# Changing a nanobody against a RelE/ParE family toxin

The target is a type II toxin-antitoxin system RelE/ParE family toxin from Pseudonocardiaceae.

Target sequence: MTYSVKVLRPARKVLEKLARAQPKHAEAIEDAIEDLAEEPRPRCGKPLTGVPGVWRIRVGGYRVCYTINDGELLVLVVTISTRDDVYQMLRRYLGQ

Starting nanobody, numbered sequentially along the chain: QVQLVESGGALVQPGGSLRLSCAASGFTLSEVNNRWYRQAPGKEREWVAGMSLHSPKPSYEDSVKGRFTISRDDARNTVYLQMNSLKPEDTAVYYCNVRRGVHYWGQGTQVTVSS

Predicted starting complex, target first:
């Protein structure tokens, strides 16, 4: 069962910057994102503590945070950032 | 079932141009990330260029920016690498690549830049 994967604009802008500056890191992140289409809940992924409905995977020094809609077979990538920033920024975004 | 076939590699002089092709079957290239890699003798395979599903612009390794262009013909399910201003350091076997769970590679096509 294959999910559709969409990358929201904030995360897309991070990918575009990485692709120009650090293309190998961008490649690894893009691969991990596309793997979510086949398995949205990988062993290396975790529900994000304190942020209901959000999952995260780690790719190098980056965290990819996403939501899963099983009814629509949809994965939405909402943020990509370094470890230090993602947790606080995501909680502010979701009002937690 | 999945097959990637590169072609277009040749011996050319410095400053020359080549266009590599990768014809795909078993995948629809517009539905996956498309990438070119190369491997010089005695070195590890390295990424060269890519087209991402999640970015409107192709990306390039620094040493080929401005000289190489990746493009795709969806009707032919074929991805290309146009290589201009070739240098001896571009000598390598060039591979196209797609990934769905695992990487799929073509057989490679040899590019040799020598005077």
């Amino acid at each position: 069962m294959t999910y559709s994967v969409k990358v929201l604009r904030p995360a897309r802008k991070v990918l575009e910057k990485l692709a120009r500056a650090q293309p190998k890191h961008a490649e690894a992140i893009e691969d991990a994102i596309e793997d979510l289409a086949e398995e949205p809940r990988p062993r290396c992924g975790k529900p994000l503590t304190g942020v209901p409905g959000v999952w995260r995977i780690r790719v190098g020094g980056y965290r990819v945070c996403y939501t899963i809609n099983d009814g629509e077979l949809l994965v939405l990538v909402v943020t990509i950032s370094t470890r230090d920033d993602v947790y606080q920024m995501l909680r502010r975004y979701l009002g937690q | 079932q999945v097959q990637l076939v590169e072609s277009g590699g040749a011996l050319v002089q410095p400053g020359g141009s080549l266009r590599l092709s990768c014809a795909a079957s078993g995948f629809t290239l517009s539905e996956v990330n498309n990438r070119w890699y190369r491997q010089a003798p005695g070195k590890e395979r390295e990424w060269v260029a890519g087209m991402s599903l999640h970015s409107p612009k192709p990306s390039y390794e620094d040493s080929v920016k401005g000289r190489f262009t990746i493009s795709r013909d969806d009707a032919r399910n074929t991805v290309y690498l146009q290589m201009n201003s070739l240098k001896p350091e571009d000598t390598a076997v060039y591979y196209c690549n797609v990934r769905r769970g695992v990487h799929y590679w073509g057989q490679g096509t040899q590019v040799t830049v020598s005077s």

All structures here are computer models, and the binding effects are predicted from them rather than measured.

## Variant 1

Q: I'm tempted to drop the pair R to N at position 35 and H to Y at position 54. Would I miss a better binder?

A: No, drop it; predicted binding declines. In CDR1, R35 forms salt bridges with target E27, E30 and D31. In CDR2, H54 rests against target V7 and hydrogen-bonds to E34. The variant cannot be placed reliably. Removing a positive charge from that acidic patch may be costly, but the tyrosine could also be responsible.

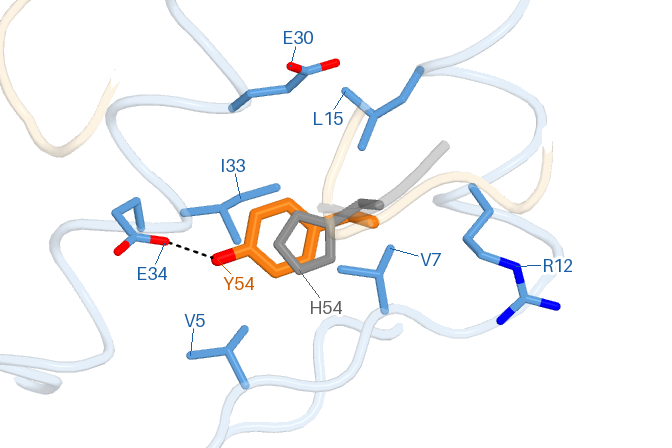
H to Y at position 54, with the old side chain gray, the new one orange and target residues, including V7 and E34, blue. Dashes in these pictures mark polar contacts in a single prediction; the discussion ignores those that don't recur across predictions.

## Variant 2

Q: Does S to R at position 55 bring about stronger binding than the best design so far?

A: Yes, stronger binding is predicted, and the change is kept. This CDR2 serine only grazes target E16. Arginine lies along target L15, E16 and A19 and forms a salt bridge with E30. Its length probably lets it cover helix surface while reaching an opposite charge.

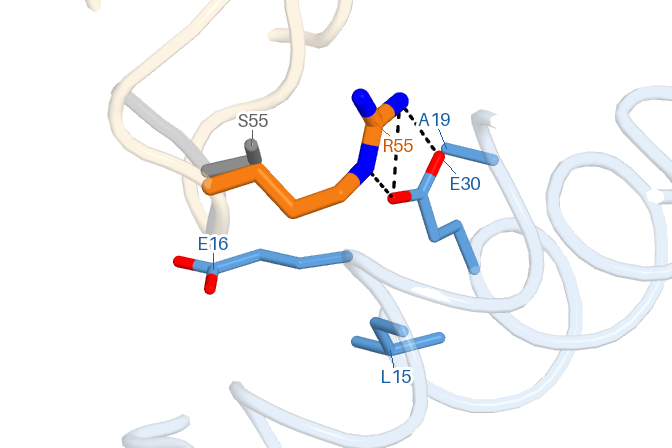
S to R at position 55, with target L15, E16, A19 and E30.

## Variant 3

Q: Tell me plainly whether L to V at position 53, with G to D at position 101, helps or harms binding.

A: Neither, really, in the prediction, so neither is kept. Before and after, position 53 in CDR2 only brushes target E34, and position 101 in CDR3 only brushes target D35.

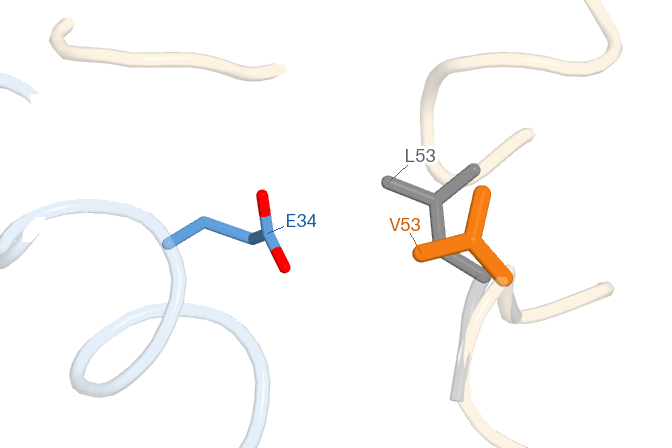
L to V at position 53, with target E34.

## Variant 4

Q: Do H to F at position 54 and R to Y at position 99 sacrifice binding strength?

A: No, predicted strength improves, and both carry forward. F54 gives up histidine's hydrogen bond to target E34 but extends its packing from V7 and E34 to V5, E30 and I33 as well. A nonpolar ring plausibly suits this partly hydrophobic patch.

In CDR3, Y99 loses arginine's salt bridges to target D31 and D35, but lies against both and hydrogen-bonds to D35. Binder R35 also gains a hydrogen bond to the backbone of target E27. Neither change can be credited alone.

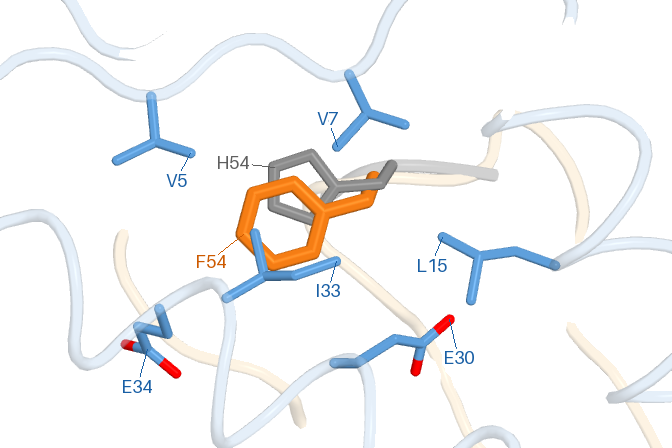
H to F at position 54, with target V5, V7, E30, I33 and E34.

## Variant 5

Q: True or false: relative to the best design so far, F to L at position 54 with S to Y at position 59 would favor binding.

A: False; the pair is predicted to disfavor binding greatly. L54 still touches target E30 and I33 but loses V5, V7 and E34, perhaps because it covers less area than a ring. In CDR2, Y59 trades serine's contact with target A19 for glancing ones with E27 and E30. Binder R55 also loses its packing against target L15 and E16.

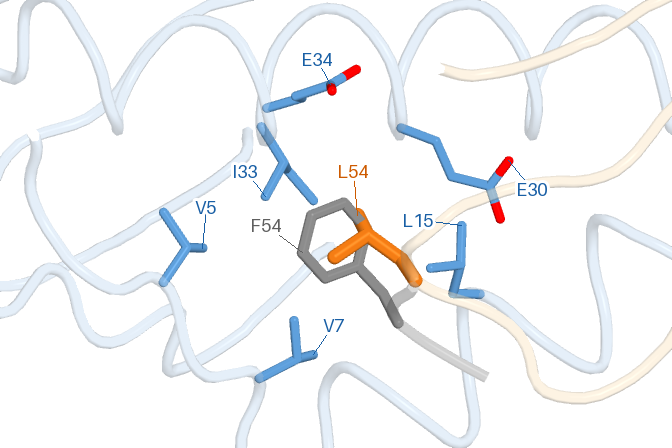
F to L at position 54, with target V5, V7, E30, I33 and E34.

## Variant 6

Q: Would I miss a better binder by dropping R to Y at position 55 with Y to F at position 99?

A: No, drop the pair; computed binding declines. Y55 lies against target R12, L15 and E16, but loses A19 and replaces the E30 salt bridge with a hydrogen bond. F99 keeps its packing but lacks the hydroxyl that bonds to target D35. These losses apparently outweigh new links from binder R35 to target E30 and binder H103 to target D31.

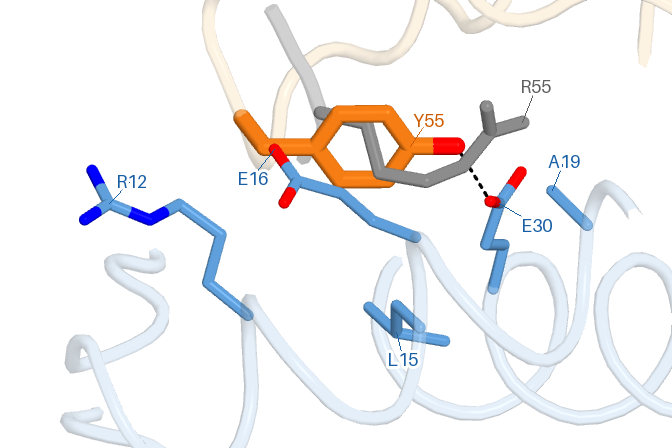
R to Y at position 55, with target R12, L15, E16, A19 and E30.

## Variant 7

Q: Do S to R at position 52 and F to Y at position 54 bring about stronger binding?

A: No, predicted binding weakens sharply. Beforehand, S52 in CDR2 hydrogen-bonds to target E30 and F54 covers the hydrophobic patch. The variant yields no trustworthy arrangement, so its contacts are unknown. Arginine may crowd the site, or the added hydroxyl may be hard to bury.

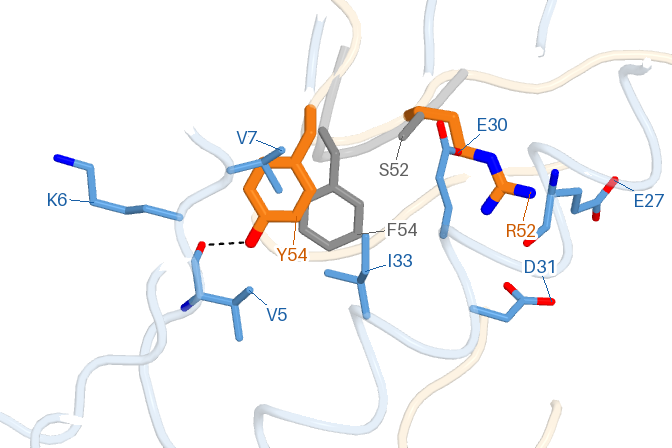
S to R at position 52 and F to Y at position 54, with target V5, V7, E27, E30 and I33.

## Variant 8

Q: Plainly, does E to N at position 31 with N to Y at position 33 help or harm binding?

A: It harms predicted binding badly. In CDR1, E31 hardly reaches target E34, whereas N33 hydrogen-bonds to it. No dependable placement emerges for the variant. Replacing the small polar N33 with a bulky ring is a plausible cause, though it is not tested alone.

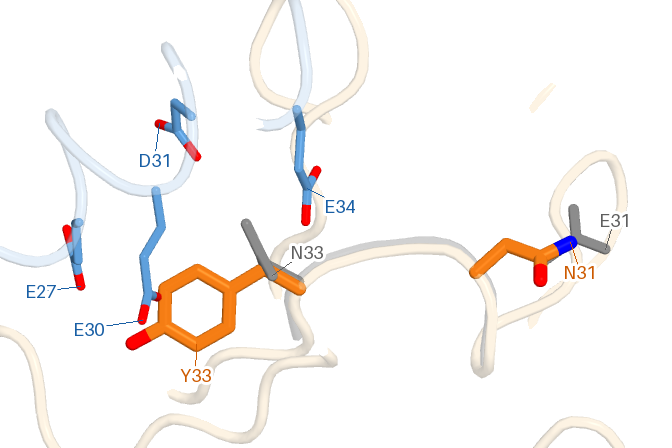
E to N at position 31 and N to Y at position 33, with target E27, E30, D31 and E34.

## Variant 9

Q: Does K to T at position 57 sacrifice binding strength?

A: No, predicted strength is preserved. Neither residue makes lasting contact with the target from this CDR2 position, and K57 stays.

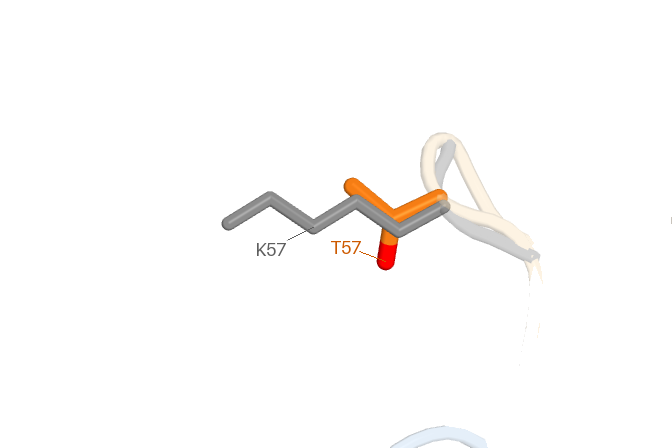
K to T at position 57, with no target residue close enough to draw.

## Variant 10

Q: True or false: E to K at position 31 with K to D at position 57 would favor binding.

A: False; modelled binding is about the same, and the pair is set aside. Both charge reversals are peripheral: position 31 still skims target E34, and position 57 stays out of steady contact. Binder F54 loses target V5, and binder R35 its bond to target E27's backbone, without evident cost.

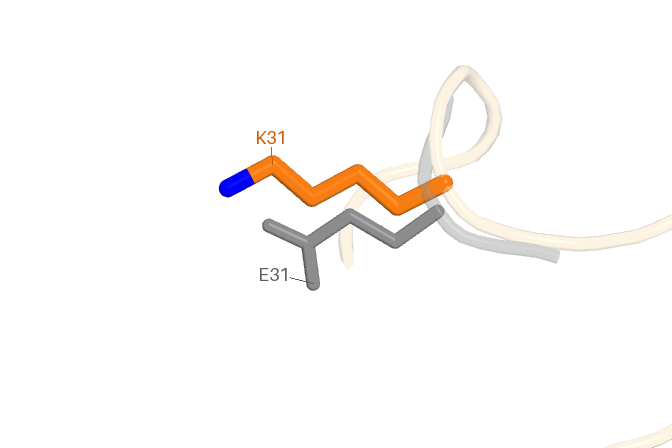
E to K at position 31, with no target residue close enough to draw.

## Variant 11

Q: I'm tempted to drop L to I at position 53 with P to D at position 56. Would I miss a better binder?

A: Yes, keep both; predicted binding improves. In CDR2, P56 only grazes target R12 and E16. D56 forms a salt bridge with R12 and a backbone hydrogen bond to E16, although its negative charge sits near E16's. Replacing proline frees a backbone NH, which may help the loop settle.

Binder F54 and K57 gain backbone hydrogen bonds to target R12 and E16, respectively, and binder R35 gains a salt bridge with target E30. I53 makes only faint contacts, so D56 is the likelier contributor, though this is not isolated.

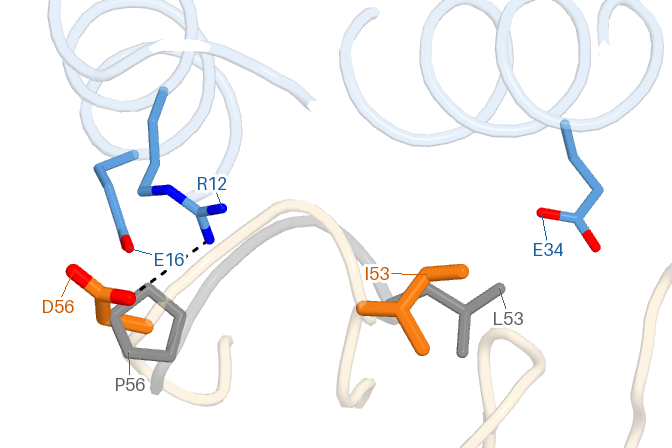
L to I at position 53 and P to D at position 56, with target R12, E16 and E34.

## Variant 12

Q: Does K to T at position 57 bring about stronger binding now that D56 is present?

A: No; predicted binding roughly matches the best design so far, which is retained. T57 hydrogen-bonds to target E16, as lysine's backbone does. Target E30 gains packing from binder S52 but loses its salt bridge with binder R35.

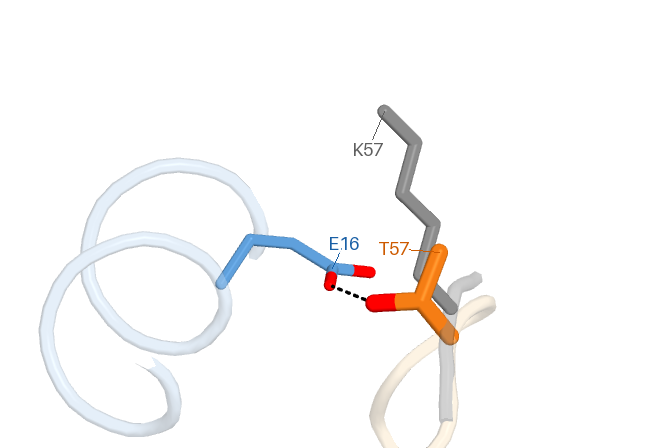
K to T at position 57, with target E16.

## Variant 13

Q: Tell me plainly whether Y to Q at position 99, with H to Y at position 103, helps or harms binding.

A: It harms computed binding severely. Q99 keeps a hydrogen bond to target D35 but loses the ring's packing against D31 and D35. In CDR3, Y103 turns a marginal contact with target D31 into a hydrogen bond, while binder R35 loses its bridge to target E30. This suggests that hydrogen bonds alone do not replace the packing of Y99.

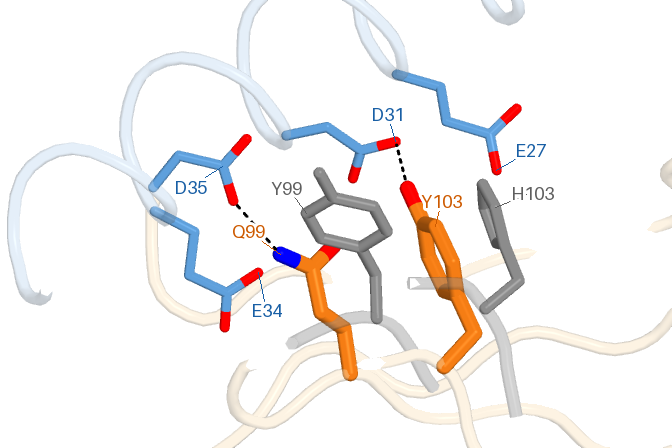
Y to Q at position 99 and H to Y at position 103, with target E27, D31, E34 and D35.

## Variant 14

Q: Do K to T at position 57 and V to R at position 102 sacrifice binding strength?

A: No, expected strength is preserved, though neither is adopted. T57 adds a hydrogen bond to target E16 beside the backbone one, and position 102 in CDR3 has no steady contact either way. Target E30 gains packing from binder S52 and R55 but loses its bridge to binder R35, so the effects may cancel.

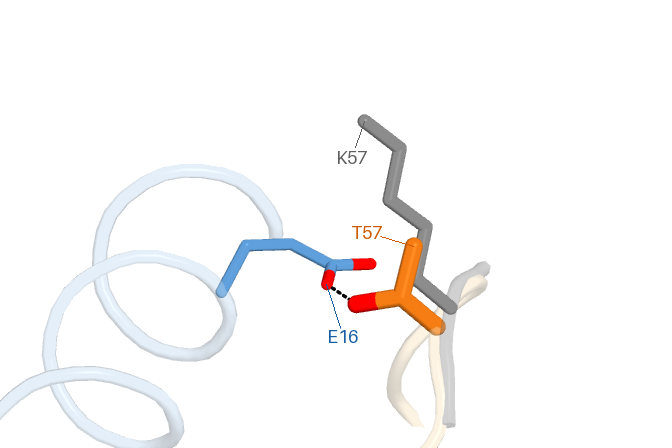
K to T at position 57, with target E16.

## Variant 15

Q: True or false: F to K at position 54 with Y to H at position 99 would favor binding.

A: False; predicted binding is far weaker. K54 gains a salt bridge with target E34 but keeps packing only against V7. H99 retains target D31 and loses D35. The backbone bonds from binder positions 54 and 57 also disappear. Charge pairing seems a poor substitute for broad ring contact here.

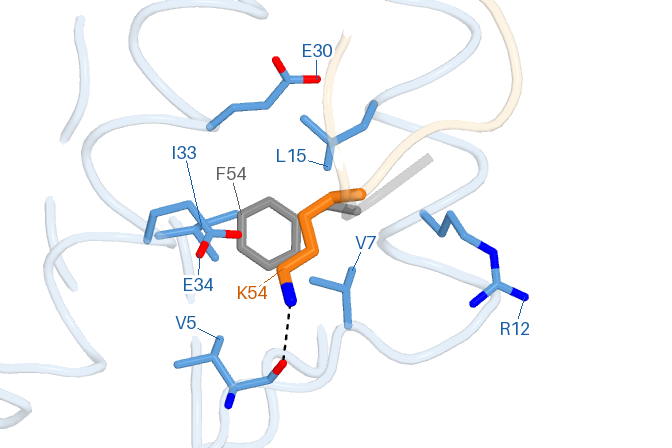
F to K at position 54, with target V5, V7, R12, E30, I33 and E34.

## Variant 16

Q: Would dropping D to E at position 56 with K to T at position 57 mean missing a better binder?

A: No, it is predicted to bind about the same, so D56 and K57 stay. E56 keeps the backbone bond to target E16 and avoids the close like charge, while T57 adds a bond to E16. Target R12 loses its links to binder positions 54 and 56, suggesting that its salt bridge is not essential.

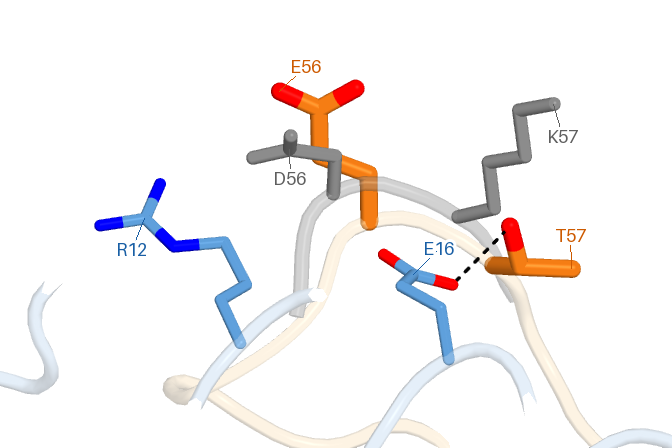
D to E at position 56 and K to T at position 57, with target R12 and E16.

## Variant 17

Q: Does E to K at position 31 alone bring about stronger binding?

A: No; modelled binding is essentially unchanged, and E31 stays. Either residue only skims target E34, probably too lightly for its charge to matter.

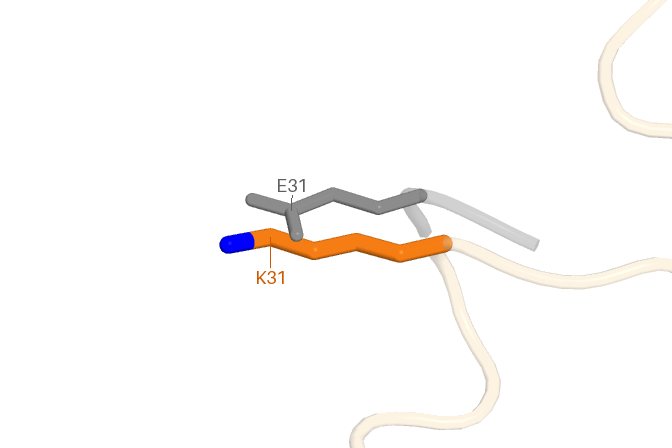
E to K at position 31, with no target residue close enough to draw.

## Variant 18

Q: Plainly, does V to R at position 102 alone help or harm binding?

A: Neither, really, by prediction. Neither side chain holds a contact with the target, and V102 stays.

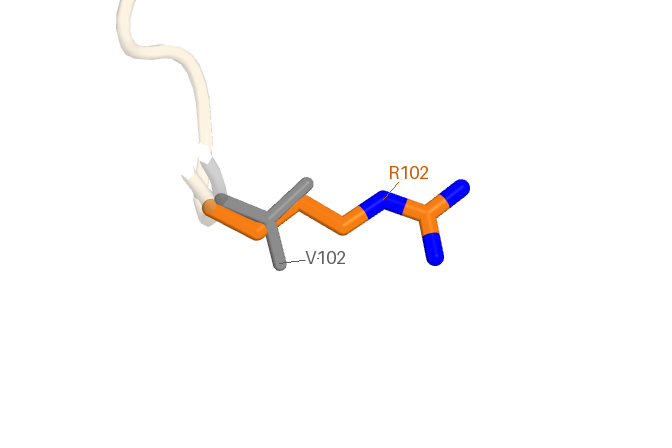
V to R at position 102, with no target residue close enough to draw.

## What this target wants from a binder

The best design overall is variant 11, carrying I53, F54, R55, D56 and Y99. It is predicted to bind far better than the start, with moderate confidence in its modelled interface.

Final sequence: QVQLVESGGALVQPGGSLRLSCAASGFTLSEVNNRWYRQAPGKEREWVAGMSIFRDKPSYEDSVKGRFTISRDDARNTVYLQMNSLKPEDTAVYYCNVYRGVHYWGQGTQVTVSS

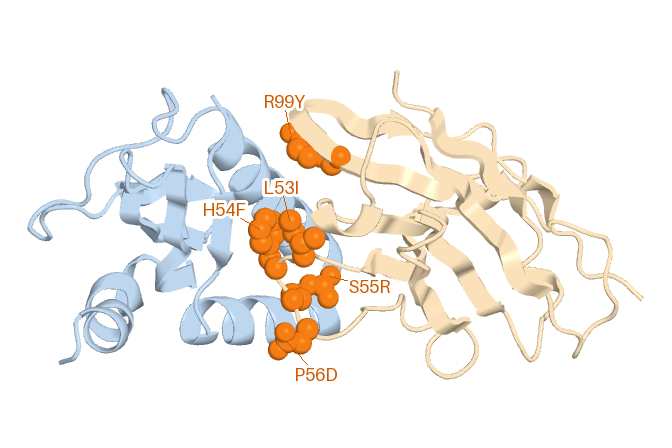
The final complex, with the target pale blue, the binder pale orange and side chains that differ from the start as orange spheres.

The predictions favor a nonpolar ring at binder position 54, against target V5, V7 and I33, and a long positive side chain at 55 that reaches target E30. At 99, they favor tyrosine, which both packs and hydrogen-bonds at target D35. At 56, aspartate or glutamate offers a backbone bond to target E16. Binder R35 meets the acidic helix, supported by hydrogen bonds from Y37 and S52, while binder W47 and S59 rest against target P23 and A19, respectively.

The predictions argue against leucine, lysine or tyrosine at 54, bulky residues at 33, 52 and 59, and replacing R35, R55 or Y99, although each warning comes from paired changes. Adding positive charge at peripheral positions such as 31 and 102 brings no predicted gain.